# Mutational analysis of a minibinder against an efflux adaptor subunit

The target was the periplasmic adaptor subunit of an RND efflux transporter from *Pseudomonas viridiflava*, possibly a single domain of it.

Target sequence: TAPFMIAEIRPQVSGIVQKRSFTEGSTVKAGQVLYLIDPATYRATYNSDLAALAKAEASLTSVRLKNERYKELAALDAVSRQDYDDAVSSLGESRADVASARANVESSRINLTYTQVNAPITGRIGKSGITPGALVTA

Starting binder (89 residues): SSEEEAEYFLESVLSEEELEELFNQIPDIMIGEDDGELVVVLMYDDQPGYMRVLRFKDKEKAKEFLKEVIEKGVGSEDVVKFAEEFFNR

The site comprised exposed strand edges and neighbouring loops. Binder strand 3 paired with the backbone of target Met5, Ala7 and Ile9, and strand 1 with target Arg124 and Gly126. All structures and outcomes were computed rather than measured.

## 1. E4Y and M51E

In the presence of E4Y and M51E, predicted binding was greatly diminished. Binder Met51 had paired with target Ile9 and rested against Pro120, whereas binder Glu4, in helix 1, had no stable contact. The mutant could not be placed reliably, possibly because it brought a charge into a nonpolar patch.

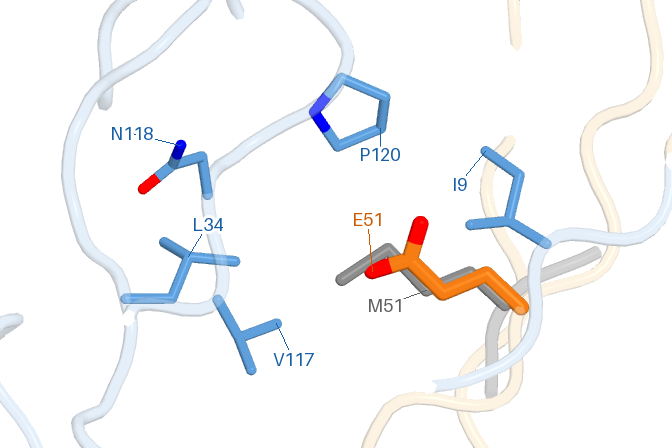
M51E near target Ile9 and Pro120, with the old side chain gray, the new one orange and target residues blue. Dashes in these pictures mark polar contacts in a single prediction; the discussion ignores those that don't recur across predictions.

## 2. L14V and I31D

L14V and I31D rendered the modelled binder far less sticky toward the target, leaving no credible complex. In the parent, loop residue Leu14 touched target Phe4, and Ile31 paired with target Arg124. Aspartate suits strands poorly and may have undermined that pairing.

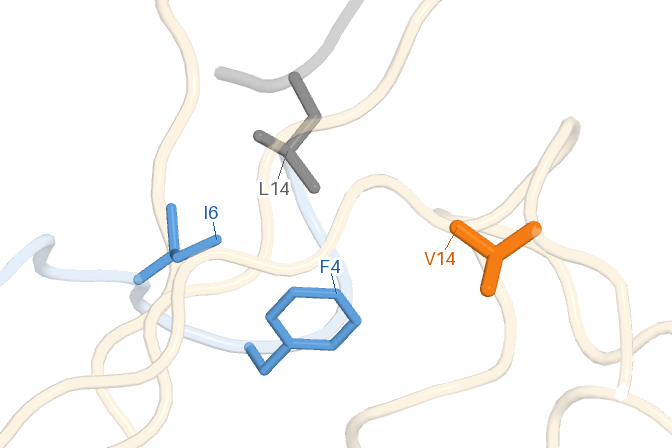
L14V overlaid on the parent's pose, near target Phe4 and Ile6.

## 3. I31L and D45P

For predicted binding, I31L with D45P was beneficial. Binder Leu31 kept the backbone pairing with target Arg124. Binder Pro45 lay against target Gly129 without the aspartate's hydrogen bond, and binder Asp28 lost its packing against target Lys127. Proline may have stiffened its loop, but the contacts did not explain the gain. This mutant became the parent.

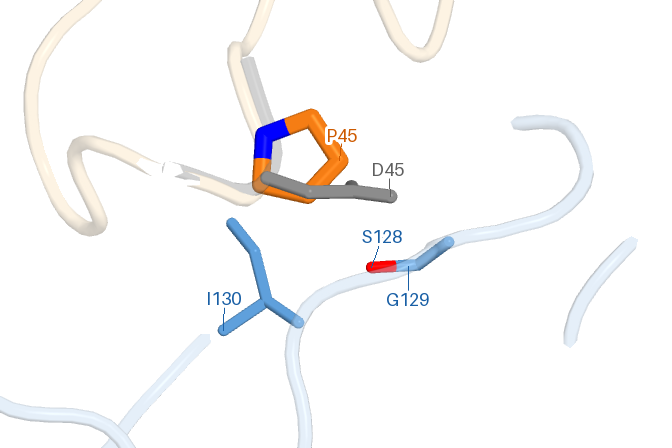
D45P beside target Ser128, Gly129 and Ile130.

## 4. G32L and K61Y

With G32L and K61Y present, computed binding was diminished. In binder strand 1, Leu32 pressed against target Ile121, Thr122 and Gly123, which glycine had only grazed. Binder residue 61, in helix 3, moved from target Pro3 to Phe4. The added packing left the decline unexplained.

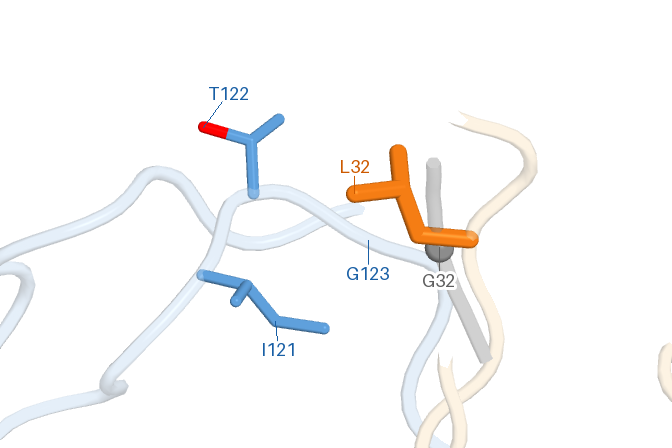
G32L beside target Ile121, Thr122 and Gly123.

## 5. D28E and F82Y

D28E and F82Y were predicted to make the binder less sticky. Binder Glu28 preserved the loop's hydrogen bonds to target Ser128 and Gly129 and also reached Lys127. In helix 4, Tyr82 met target Arg124 as phenylalanine had. These contacts offered no clear cause.

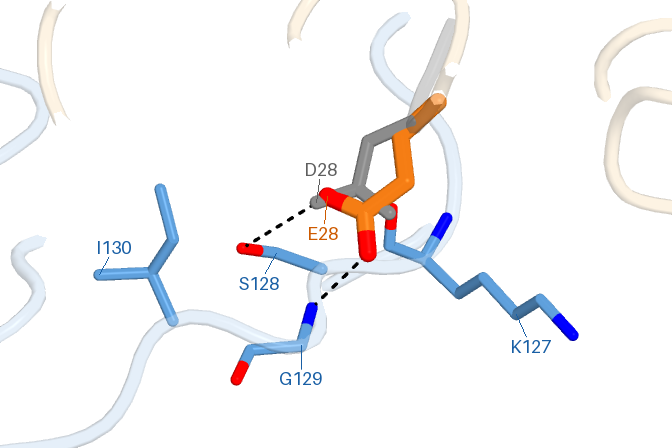
D28E beside target Lys127, Ser128 and Gly129.

## 6. L14I and G49K

As far as modelled binding went, L14I with G49K was strongly detrimental, and no dependable complex emerged. Binder Leu14 had contacted target Phe4, while loop residue Gly49 had skimmed target Ile9, Arg10, Pro11 and Val117. A long, positive side chain may have fitted poorly so near target Arg10.

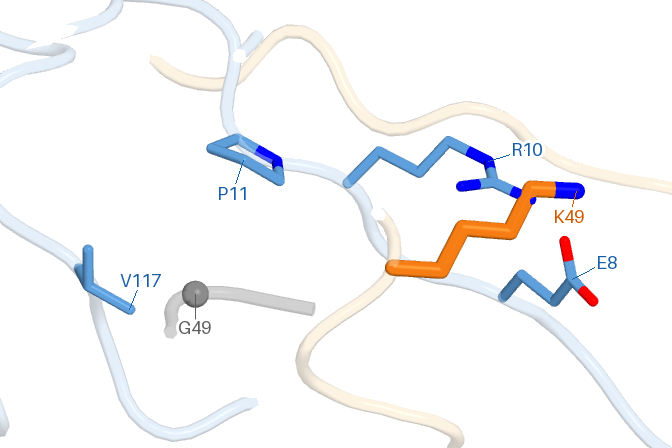
G49K overlaid on the parent's pose, near target Arg10, Pro11 and Val117.

## 7. P48D and G49S

In the presence of P48D and G49S, predicted binding was diminished. Binder residue 48 traded packing against target Ile130 and Leu135 for a hydrogen bond to the Gly15 backbone, and binder Ser49 met target Val117. The binder shifted, its Asp28 leaving target Ser128 and Gly129 for Arg20 and Tyr35. The proline–glycine pair may have shaped the loop for the parent's orientation.

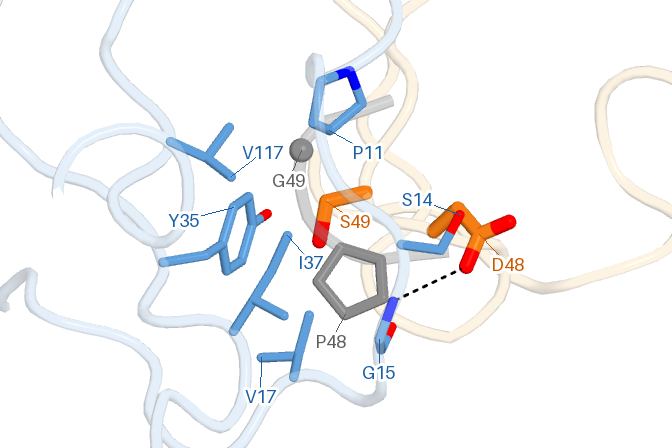
P48D and G49S near target Gly15 and Val117, with the parent overlaid on the new pose.

## 8. L14V and M30W

L14V and M30W left the modelled binder less sticky. Binder Val14 touched target Ile6 as well as Phe4. In strand 1, Trp30 kept methionine's contacts with target Ile121 and Ile125 but exchanged Val28 and Gly123 for Leu34, Ala119, Pro120 and Arg124. Flexible methionine perhaps fitted this largely nonpolar patch better than a bulky, rigid ring.

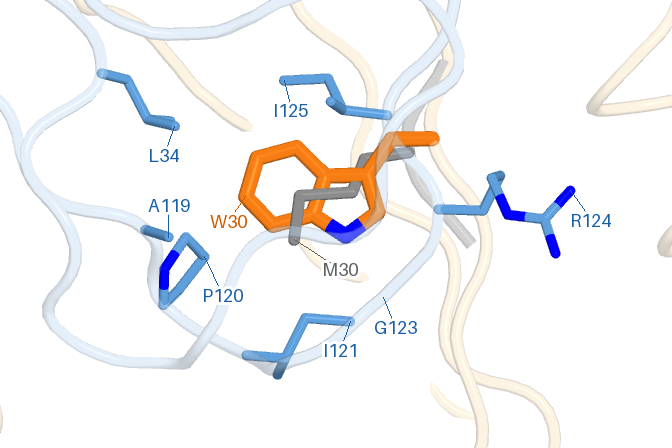
M30W among target Leu34, Pro120, Ile121 and Ile125.

## 9. E33L and Y50E

For computed binding, E33L with Y50E was detrimental. Binder residue 33, in strand 1, remained marginally in contact with target Thr122. Binder Tyr50 had hydrogen-bonded to target Glu8 and lain against Glu8 and Arg10, whereas glutamate formed only a salt bridge with Arg10. The charge pair apparently did not replace the ring's packing and hydrogen bond.

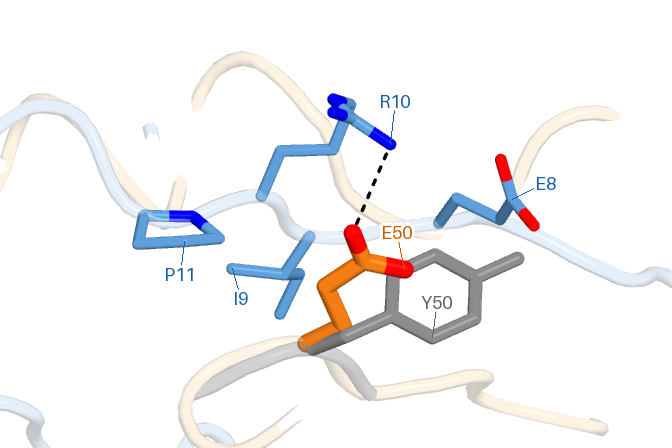
Y50E beside target Glu8 and Arg10.

## 10. M30D and K57I

With M30D and K57I present, predicted binding fell sharply, and the binder's placement became uncertain. Binder Met30 had nestled among target Val28, Ile121, Gly123 and Ile125, while loop residue Lys57 only brushed target Pro3 and Met5. The cost of burying aspartate among nonpolar groups was the likelier cause.

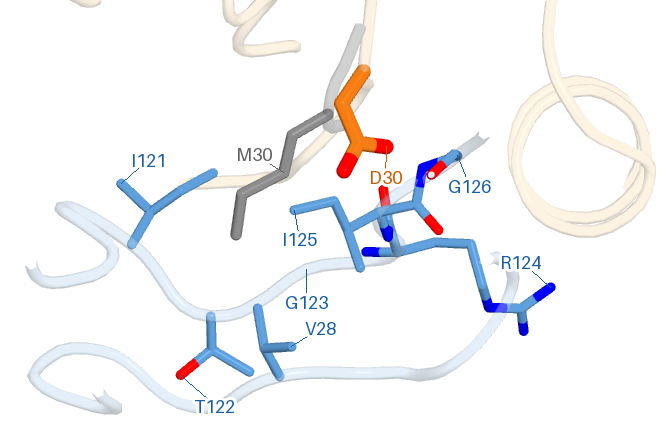
M30D overlaid on the parent's pose, among target Val28, Ile121 and Ile125.

## 11. G49Y and Y50F

G49Y and Y50F were predicted to render the binder far less sticky, with no reliable bound arrangement. Binder Phe50 lacked the hydroxyl available for bonding to target Glu8, and Tyr49 added bulk where glycine had scarcely touched the target. Either could have disrupted the loop's fit.

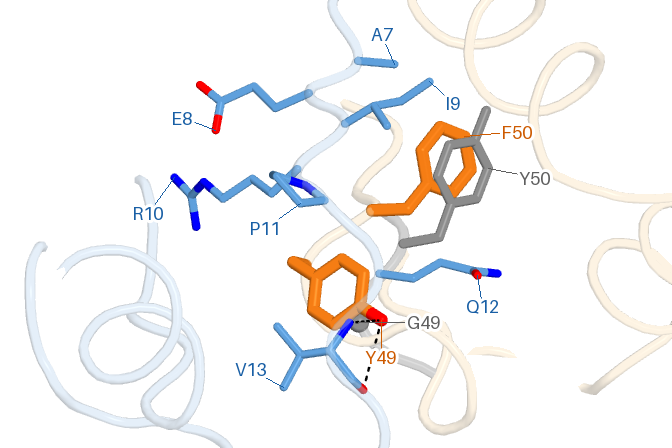
G49Y and Y50F near target Glu8, Arg10 and Pro11.

## 12. G49Q and L54N

As far as predicted binding went, G49Q with L54N was detrimental. Binder Gln49 leaned on target Arg10 and hydrogen-bonded to the Val13 backbone. In strand 3, residue 54 left target Phe4 and Ile6 for Met5. The binder shifted and lost contacts with target Gly129 and Ile130, suggesting that the new polar bonds did not repay the lost packing.

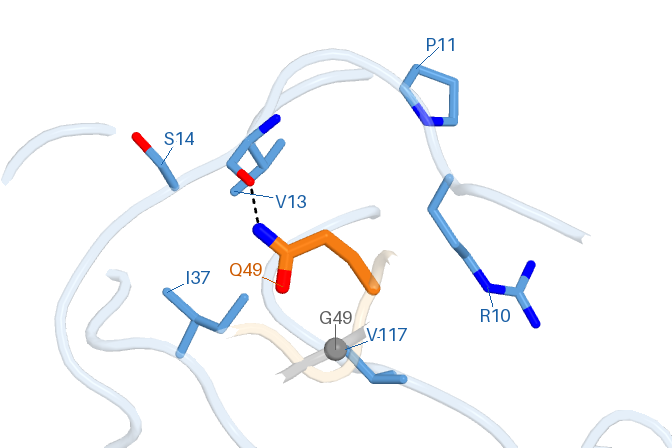
G49Q beside target Arg10 and Val13.

## 13. L14I and I29L

In the presence of L14I and I29L, modelled binding was essentially unaffected. Binder Ile14 added backbone pairing with target Phe4 and packing against Ile6, while binder Leu29 kept the pairing with target Gly126. Losses elsewhere, including the hydrogen bond from binder Asp28 to target Ser128, may have offset the gains. The parent was retained.

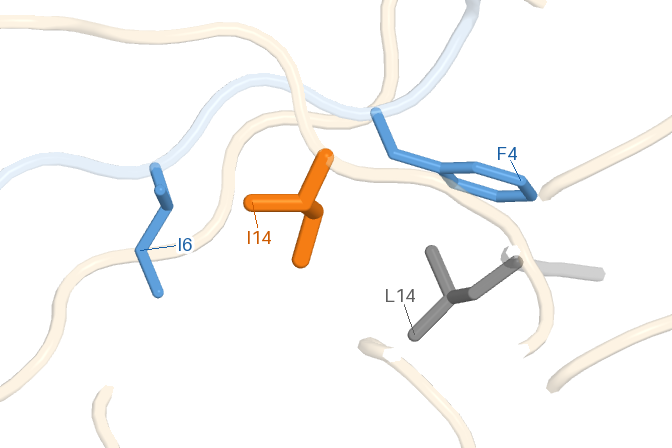
L14I near target Phe4 and Ile6, with the parent overlaid on the new pose.

## 14. G49L and D78N

G49L and D78N made the modelled binder less sticky. Binder Leu49 reached target Tyr35, Ile37, Val117, Ile130 and Val136, but binder Met43, Pro45 and Pro48 lost earlier contacts. In helix 4, Asn78 gained a hydrogen bond to the target Gly25 backbone and left Arg124. Accommodating leucine may have displaced the surrounding loop.

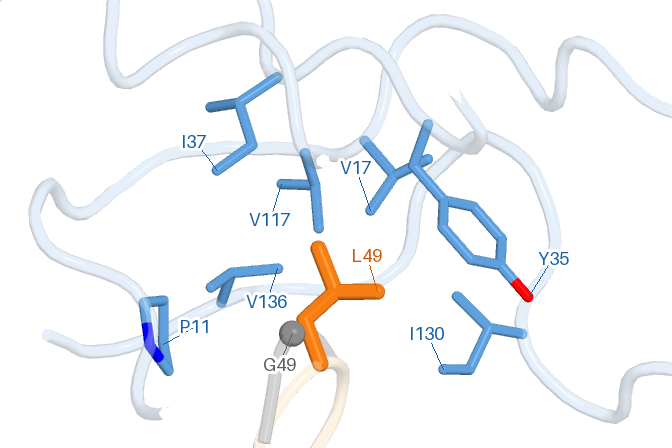
G49L among target Tyr35, Ile37, Val117 and Val136.

## 15. G73K and A83L

For predicted binding, G73K with A83L was strongly beneficial. Neither binder position had made a stable target contact, and loop residue Lys73 still made none. Leu83, however, reached from helix 4 to target Phe4 and Ile6, plausibly covering this hydrophobic surface better. The binder shifted: its Leu14, Leu54 and Phe56 released target Phe4, and helix 1 met target Thr27, Lys29 and Thr122. This mutant became the parent.

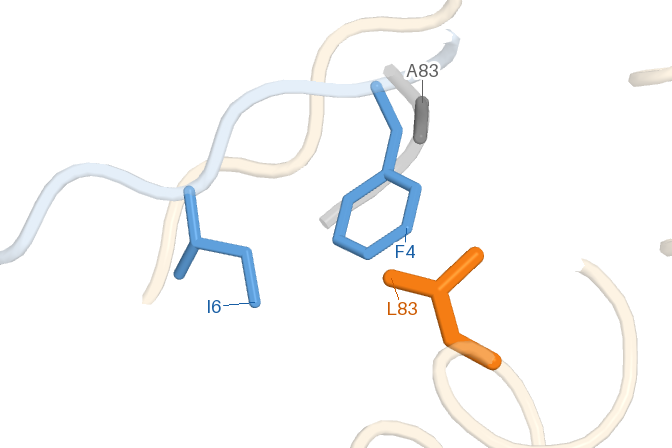
A83L near target Phe4 and Ile6, with the previous parent overlaid on the new pose.

## 16. E33I and L83A

With E33I and L83A present, computed binding was greatly diminished. Binder Ile33, like glutamate, only grazed target Thr122. Binder Ala83 no longer reached target Phe4 or Ile6, the helix 1 contacts just gained disappeared, and binder Leu14 and Phe56 returned to target Phe4. Because binder Lys73 remained, this pointed to Leu83 as the main source of the preceding gain, although an effect of E33I could not be excluded.

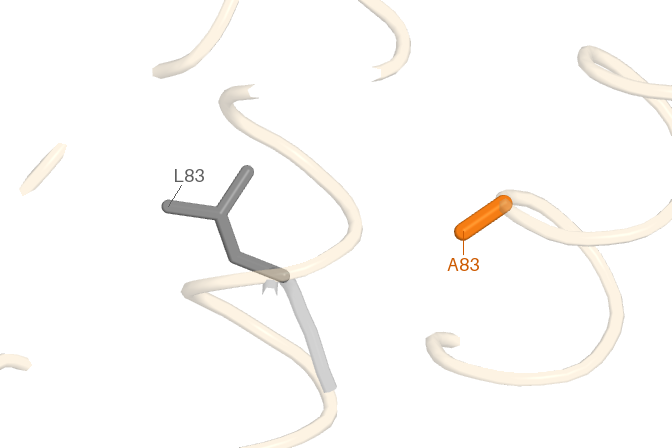
L83A with the parent overlaid on the new pose and no target residue close enough to draw.

## Final design and target preferences

The best design was mutant 15, which carried I31L, D45P, G73K and A83L. It was predicted to bind far better than the starting binder, through a confidently modelled interface.

Final sequence: SSEEEAEYFLESVLSEEELEELFNQIPDIMLGEDDGELVVVLMYPDQPGYMRVLRFKDKEKAKEFLKEVIEKKVGSEDVVKFLEEFFNR

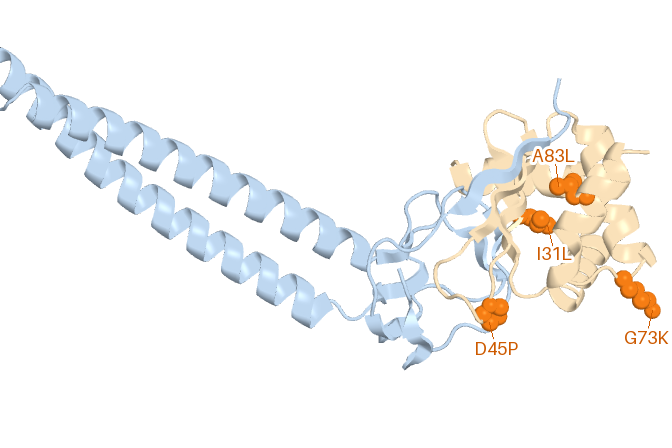
The final complex, with the target pale blue, the binder pale orange and side chains that differ from the start as orange spheres.

The predictions favored backbone pairing along both target edges: binder residues 29 and 31 with target Gly126 and Arg124, and binder residues 51, 53 and 55 with target Ile9, Ala7 and Met5. Around this framework they favored nonpolar side chains, with binder Leu83 against target Phe4 and Ile6, binder Met30 against target Val28, Ile121 and Ile125, and binder Met51 against target Ile9 and Pro120. The preferred binder loop held Pro45, Pro48, Gly49 and Tyr50, the last offering both a ring and a hydrogen bond near target Glu8 and Arg10.

The predictions disfavored mutants with acidic residues at binder positions 30, 31, 48, 50 or 51, tryptophan at 30, asparagine at 54, alanine at 83, or any tested replacement of Gly49. Extra contacts alone did not ensure better predicted binding. Because mutations came in pairs, these single-position preferences remained inferences.